The target is chorismate mutase from the Terrabacteria group.

Target sequence: MKVLAVRGATTVNQNSIEEILNETKVLIENIIKENDILEADIISMVFTMTSDLDAVYPSVAVRDLLNICDTPLLNFEEKYIQGSLRKCIRVMVNINSEKSKSEIKHIYLNNAKSLRPDIVE

Starting nanobody (VHH) binder, numbered sequentially along the chain: EVQLVESGGGLVQPGRSLTLSCAASGFISDIPYMGWYRQAPGKQRELVAAIDDGGTSYADSVKGRFTISRDNAKNSIYLQMNSLRPEDTALYYCAALERGEYGRLYWGQGTQVTVSS

The two are predicted to dock like this:
Amino acid sequence: MKVLAVRGATTVNQNSIEEILNETKVLIENIIKENDILEADIISMVFTMTSDLDAVYPSVAVRDLLNICDTPLLNFEEKYIQGSLRKCIRVMVNINSEKSKSEIKHIYLNNAKSLRPDIVE
Amino acid sequence: EVQLVESGGGLVQPGRSLTLSCAASGFISDIPYMGWYRQAPGKQRELVAAIDDGGTSYADSVKGRFTISRDNAKNSIYLQMNSLRPEDTALYYCAALERGEYGRLYWGQGTQVTVSS
Repeated sequence: MKVLAVRGATTVNQNSIEEILNETKVLIENIIKENDILEADIISMVFTMTSDLDAVYPSVAVRDLLNICDTPLLNFEEKYIQGSLRKCIRVMVNINSEKSKSEIKHIYLNNAKSLRPDIVE
Repeated sequence: EVQLVESGGGLVQPGRSLTLSCAASGFISDIPYMGWYRQAPGKQRELVAAIDDGGTSYADSVKGRFTISRDNAKNSIYLQMNSLRPEDTALYYCAALERGEYGRLYWGQGTQVTVSS
């Protein structure tokens, strides 16, 4: 058992409570499913949001839609860099795992797929 | 204590209408978002309709048939469900987001809607 990290990103079309909650839920579900993660093996999640998203914290979806209540969660604003992807939610999920680092599948959805065009969906 | 109380569910025939109500109480902060979700047996809970300061949102499967409305003075929302279909059968939950540190999304206990002939 060792500590590994899974990276994920997605986008929304509008700065709305519903879209942020739904797209965060979908992103986390995909991370869990594609990496065979057990909830008990999740150590922590750190979210970032671009400054154009302020309607709701992504962590609300984790706690209150997915019912993942024992995992420490933090939310940060992402520093704006000129030309960077907008309306973007990113996450780093730290896990206990028996997998090797190369077996971890990082998840990029919606317009965030442009960040890693080298990754097969 | 925060409470969301749904009412108005029942057994109805296809093509008929129902109105669901949800009353929120015990909240100490603003409630910027309320909505209706539903869960059919063996399926994940899914959004039906939501309302916030920016307007309303609907799942594609209910657009044109369902209408959400809100009475801010009563902290209540309503779901007018017209032209009900068997696939609308589910336990319908009210949800409310309370503004505050990190925010919290609260749930009611649900009201059953069953559409069958």

All structures and effects on binding are computed predictions, not measurements.

Trial 1 introduces Y33R/L97P/L105W into the binder. Y33 in CDR1 lies against target I17 and E18 and hydrogen-bonds to E18. In CDR3, L97 touches target I17 and V56, while L105 rests on target D64 and L65, its backbone hydrogen-bonded to D64. Predicted binding is far weaker than for the starting design, which remains the current lead. The variant cannot be placed reliably on the target. Disruption of these largely nonpolar contacts is a plausible cause, but no single replacement can be blamed.

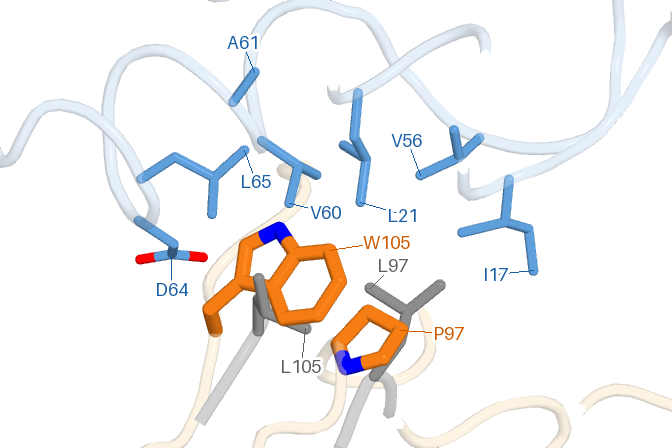
L105W and L97P, overlaid on the earlier pose near target I17, V56, D64 and L65, with old side chains gray, new ones orange and target residues blue. The close-ups each come from a single predicted structure, whose polar contacts are dashed; only those that persist from model to model count as bonds in the text.

Trial 2 combines Y33K/L97Y/Y102W, again altering the binder residues that meet target I17, E18 and V56. Y102 in CDR3 only grazes target Y57, V60 and R63. The variant greatly underperforms the current lead in silico. No dependable binding mode emerges. Lysine could in principle pair with target E18, but charge may be a poor substitute for the tyrosine ring, although the other replacements confound that reading.

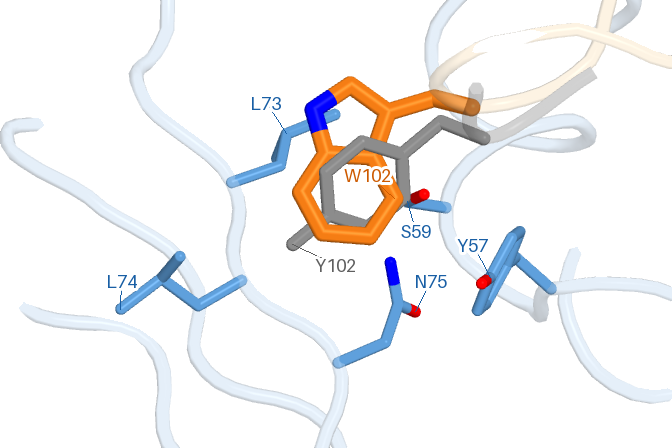
Binder Y102W with target Y57, S59, L73, L74 and N75.

Trial 3 makes S57T in CDR2 and G100A/E101P in CDR3, at positions with no consistent target contact. The combination is predicted to strengthen binding and becomes the current lead. Binder T57 now sits against target E18, and binder R99 gains a hydrogen bond to the backbone of target A55, while A100 and P101 make no lasting contact. Threonine's extra methyl group may improve packing, and alanine and proline may stiffen the loop, but their contributions cannot be separated.

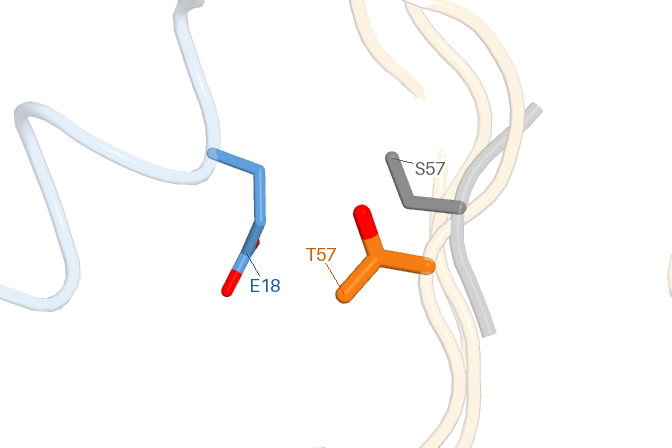
Binder S57T with target E18.

Trial 4 tests G103A, at a CDR3 glycine that lightly brushes target V60. The replacement is predicted to be neutral and is not kept. A103 makes only glancing contact with target Y57, V60 and R63, suggesting that a methyl group fits here but buries little surface.

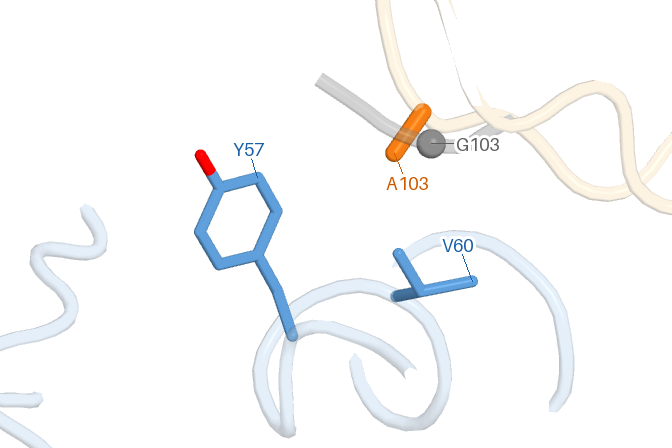
Binder G103A with target Y57 and V60.

Trial 5 makes G54A in CDR2, where the glycine has no persistent contact with the target. The variant is predicted to bind more tightly and takes over as the current lead. A54 rests against S16, in a target loop. The methyl group probably fills a small space there and may also restrict the flexibility of CDR2.

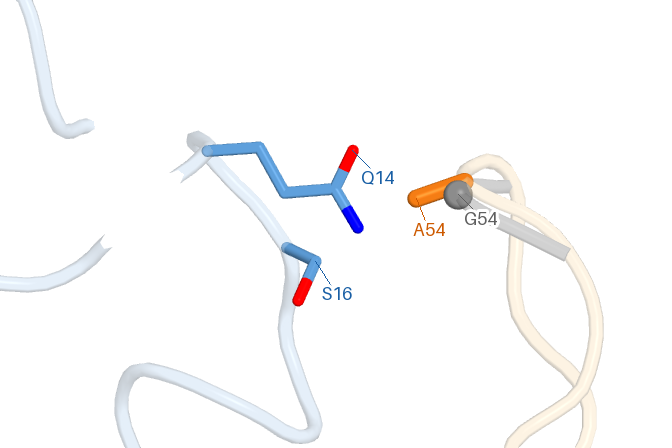
Binder G54A with target Q14 and S16.

Trial 6 applies Y33R/A54Y/Y102M. In the current lead, Y33 engages target I17 and E18, A54 touches target S16, and Y102 skims target Y57, V60 and R63. The set is predicted to be strongly deleterious and is discarded. The modelled complex is too uncertain for new contacts to be read. Losing the ring at position 33 and crowding position 54 are both possible causes.

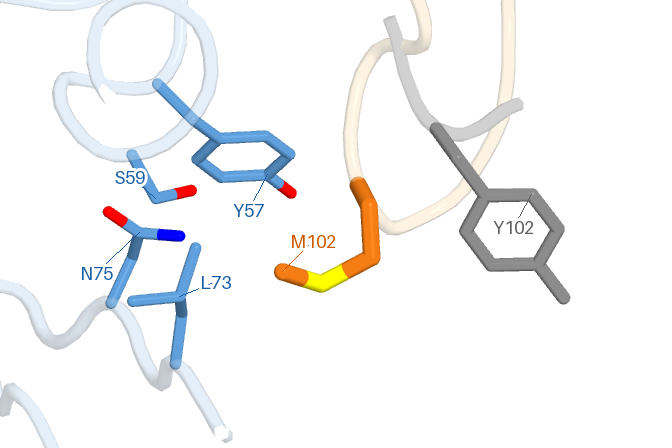
Binder Y102M with target Y57, S59, L73 and N75.

Trial 7 examines D52F in CDR2. The aspartate hydrogen-bonds to the backbone of target I17 and E18 and also lies against I17. This replacement alone is predicted to weaken binding severely, so D52 stays. The variant has no well-defined position on the target. Phenylalanine cannot accept hydrogen bonds as a carboxylate does, and its ring probably fits poorly against this polar stretch of backbone.

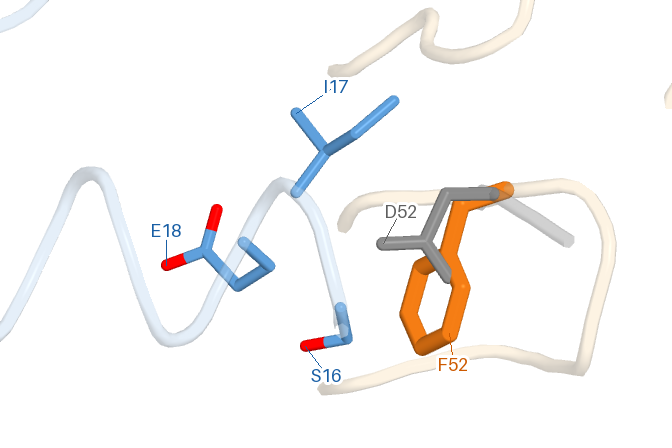
Binder D52F, overlaid on the earlier pose, with target S16, I17 and E18.

Trial 8 tries D52E, replacing the same aspartate at the backbone of target I17 and E18. The variant outperforms the current lead in silico and is carried forward. E52 preserves the backbone hydrogen bonds and the contact with I17, and additionally reaches target S16. These target residues lie where a loop enters a helix, a place where exposed backbone amides commonly favor a carboxylate. The extra methylene appears to add packing without giving up that match.

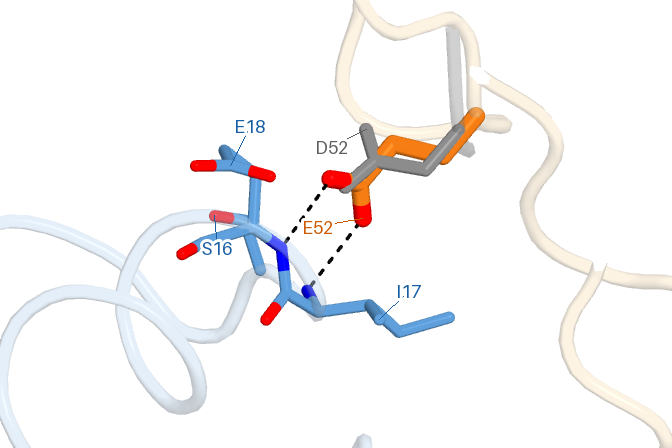
Binder D52E with target S16, I17 and E18.

Trial 9 introduces Y102N at a tyrosine that has no stable target contact in the current lead. Predicted binding is essentially unchanged, and the replacement is not adopted. N102 also stays clear of the target. Binder R104 gains packing against target D64, with no evident benefit.

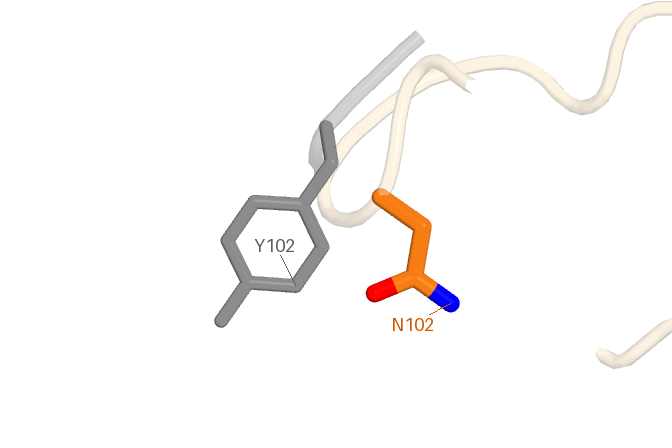
The Y102N replacement in the binder.

Trial 10 replaces the same unengaged tyrosine with a longer amide, Y102Q. The variant performs on a par with the current lead in silico, and Y102 is retained. Q102 only brushes target Y57. Taken together, the two amides suggest that the interface does not depend on an aromatic ring here.

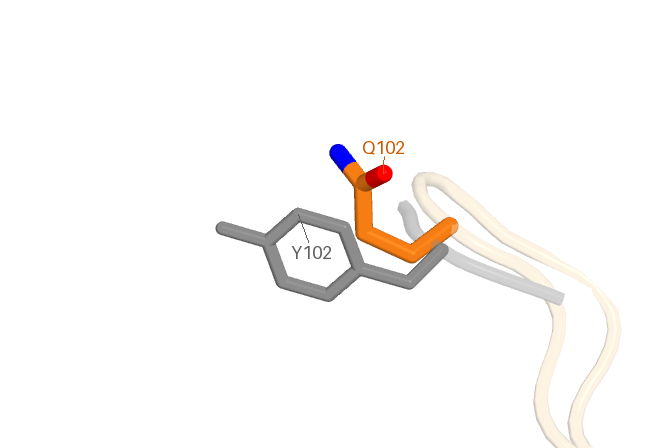
The Y102Q replacement in the binder.

Trial 11 makes L105R, at the leucine that covers target D64 and L65 and hydrogen-bonds to D64 through its backbone. The variant is predicted to bind much more weakly and is dropped. R105 keeps the contacts with D64 and adds a salt bridge to it, but no longer touches L65. Binder Y37 also loses target L65, and binder L47 and T57 lose target E18. New contacts from binder P101 to target Y57 and S59, and from binder Y102 to the backbone of target L73, do not compensate. A long, charged side chain in this nonpolar spot seems to shift how the whole binder sits.

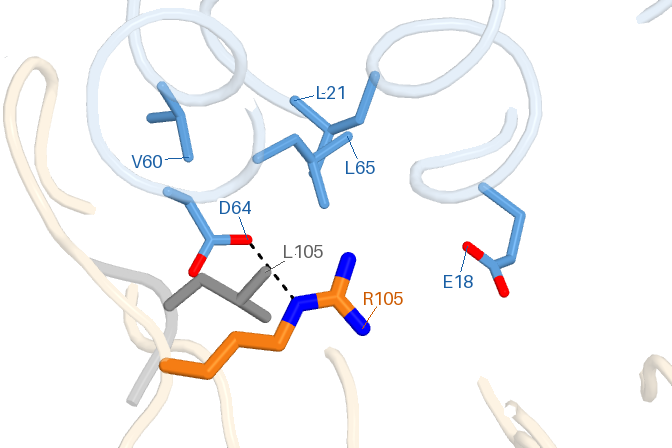
Binder L105R with target E18, L21, V60, D64 and L65.

Trial 12 combines Y33L/E52D/L105R. Binder Y33 and E52 both engage target I17 and E18, with E52 also touching S16, and L105 lies on target D64 and L65. Predicted binding is far weaker, leaving the current lead in place. No trustworthy arrangement of the complex is obtained. L105R is strongly unfavorable by itself and aspartate trails glutamate at position 52, so the result says little about Y33L.

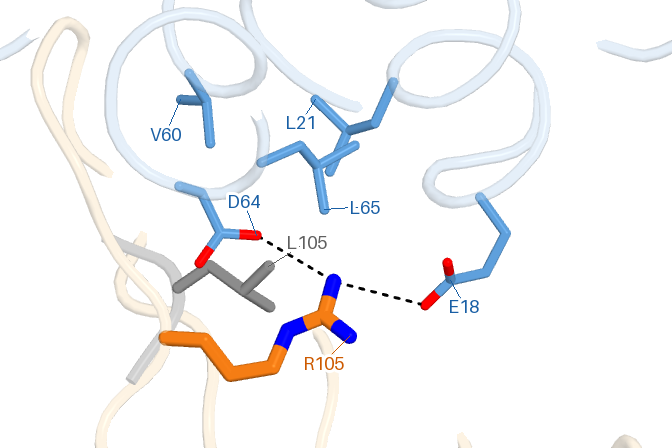
Binder L105R near target L21, V60, D64 and L65.

Trial 13 alters CDR3 with L97K/G103I/R104G. L97 contacts target I17 and V56, G103 grazes target V60 and D64, and R104 forms a salt bridge with D64 while lying near the similarly charged target R63. The combination is predicted to be deleterious and is not kept. K97 retains V56 but loses I17, I103 finds no regular partner, and G104 only skims V60 and D64. Binder L105 gains contact with target L21, but framework W107 loses its hydrogen bond to the D64 backbone. Poorer coverage of I17 and an altered loop conformation may both contribute.

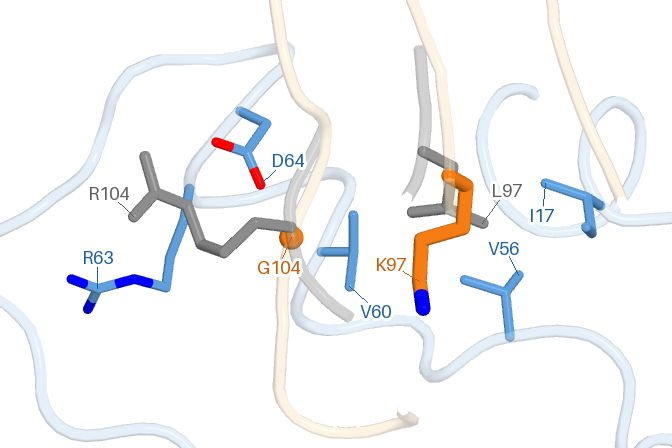
Binder L97K and R104G with target I17, V56, V60, R63 and D64.

Trial 14 returns to G103A, now in a lead carrying E52 and A54, where the glycine makes faint contact with target V60 and D64. The predicted effect is neutral, and glycine stays. A103 leans on target Y57 and hydrogen-bonds through its backbone to target R63. The contacts do not explain why these additions bring no gain.

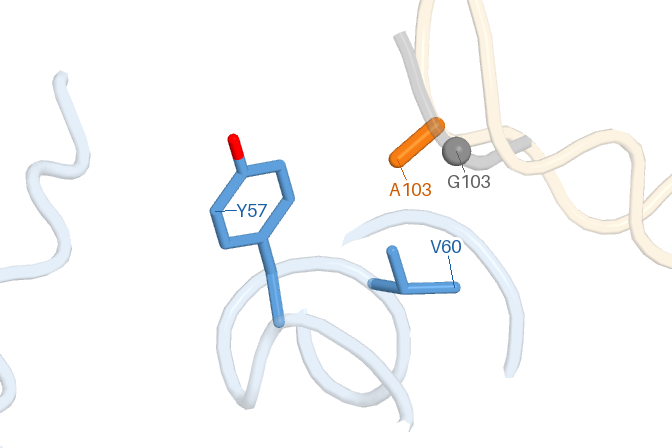
Binder G103A near target Y57 and V60.

Trial 15 tests R99L, at a CDR3 arginine that by now only just reaches target A55. The variant is predicted to bind about as tightly as the current lead and does not replace it. L99 is equally marginal against A55, and the salt bridge between binder R104 and target D64 disappears. Neither the charge at position 99 nor that bridge appears to contribute much.

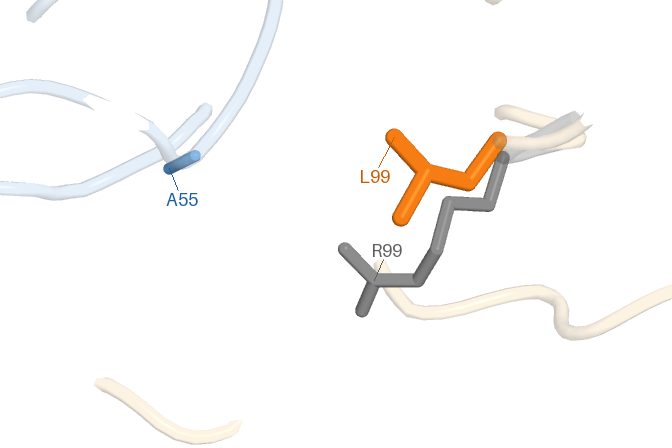
Binder R99L with target A55.

Trial 16 makes R104Q, replacing the arginine that pairs with target D64 and sits close to target R63. Predicted binding is about the same, so R104 remains. Q104 has only fleeting contact with either residue, while the backbone of binder G103 gains a hydrogen bond to R63. The lost attraction may be offset by this bond and by relief of the repulsion between the arginines.

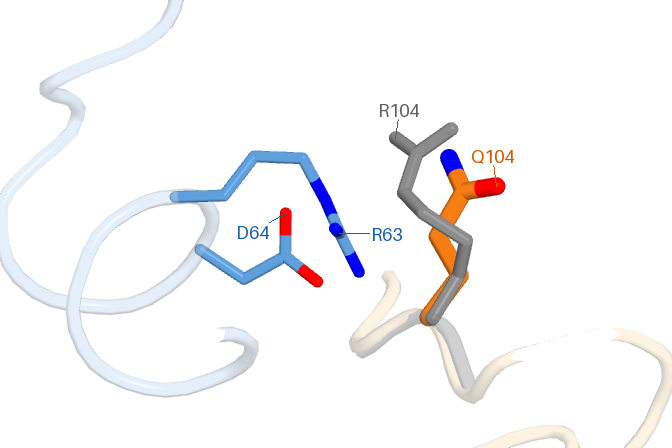
Binder R104Q with target R63 and D64.

Trial 17 introduces L97F at the leucine lying against target I17 and V56. The replacement is predicted to be neutral and is not carried forward. F97 keeps both contacts and extends to target V60. This nonpolar patch apparently has room for a ring, although leucine seems to cover it adequately.

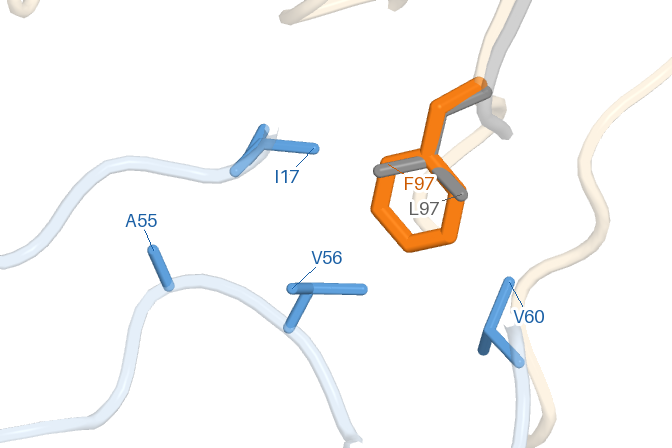
Binder L97F with target I17, A55, V56 and V60.

Trial 18 applies A50V/T57H/R104P. In CDR2, A50 brushes target E18 and T57 rests against it, while R104 in CDR3 pairs with target D64. The variant underperforms the current lead by a wide margin in silico and is set aside. V50 still hardly reaches E18, and H57 keeps the E18 contact and adds a hydrogen bond to target S16. P104 only grazes D64, and binder W107 loses its hydrogen bond to the D64 backbone. Since glutamine is tolerated at position 104, distortion of the loop by proline is a likelier cause than the missing salt bridge, though the CDR2 replacements cannot be excluded.

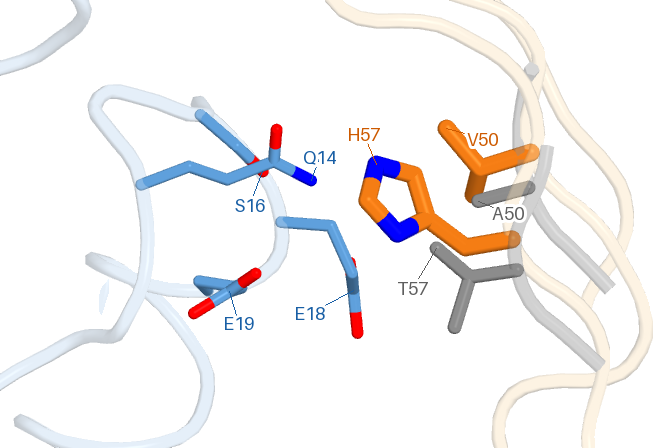
Binder T57H and A50V with target Q14, S16, E18 and E19.

Trial 19 examines E52Y, at the glutamate that touches target S16 and I17 and hydrogen-bonds to the backbone of I17 and E18. The replacement is predicted to weaken binding greatly, and E52 is retained. The variant cannot be positioned with any certainty. As with phenylalanine, a bulky ring probably cannot stand in for the carboxylate, even when it carries a hydroxyl group.

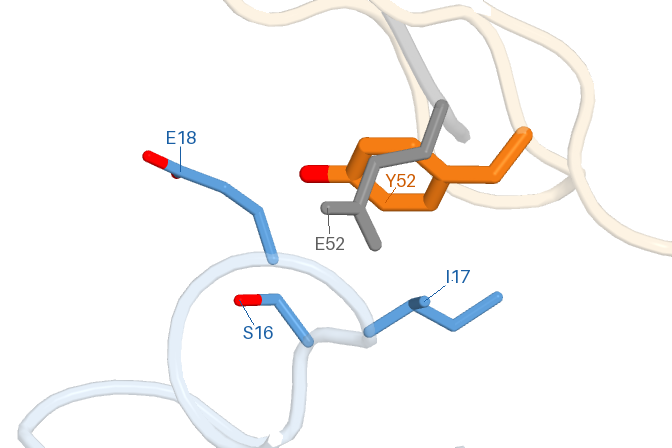
Binder E52Y with target S16, I17 and E18.

The best design overall is the lead from trial 8, which carries D52E/G54A/S57T/G100A/E101P. It is predicted to bind much more tightly than the starting design, and its interface is modelled with moderate confidence.

Final sequence: EVQLVESGGGLVQPGRSLTLSCAASGFISDIPYMGWYRQAPGKQRELVAAIEDAGTTYADSVKGRFTISRDNAKNSIYLQMNSLRPEDTALYYCAALERAPYGRLYWGQGTQVTVSS

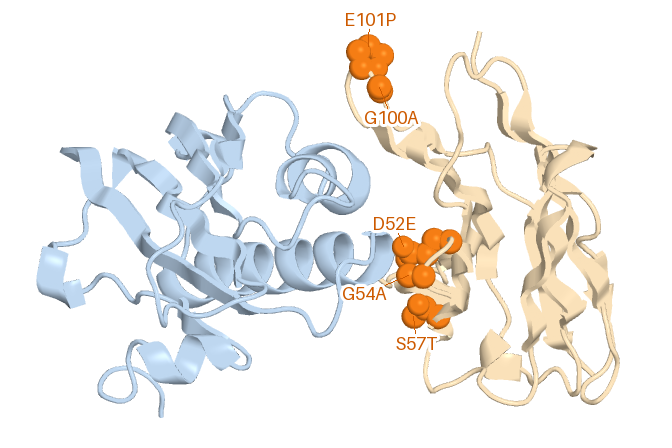
The final complex, with the target pale blue, the binder pale orange and the side chains that differ from the start as orange spheres.

The predictions favor a binder that engages two areas of this target. At target S16, I17 and E18, they favor a carboxylate at binder position 52 to accept backbone hydrogen bonds, with glutamate ahead of aspartate, and an alanine at position 54 against S16. Binder P32, Y33, L47 and T57 complete this area. Y33 is best retained, although it is only ever replaced alongside other residues, and T57 is supported only as a set with A100 and P101.

At target V56, D64 and L65, the predictions favor nonpolar packing supported by backbone hydrogen bonds. Leucine or phenylalanine at binder position 97 spans target I17 and V56. Binder L105 and framework Y37 and W107 cover target L65, with L105 and W107 also hydrogen-bonding to D64. Binder positions 99, 102, 103 and 104 tolerate the single replacements tried, without predicted gain.

The clearest things to avoid are an aromatic ring at binder position 52 and arginine at 105, whose new salt bridge comes with lost packing. Lysine, proline or tyrosine at 97 and glycine or proline at 104 are suspect, though only from combined replacements. Overall, the predictions favor small additions that preserve the existing hydrogen bonds and nonpolar contacts.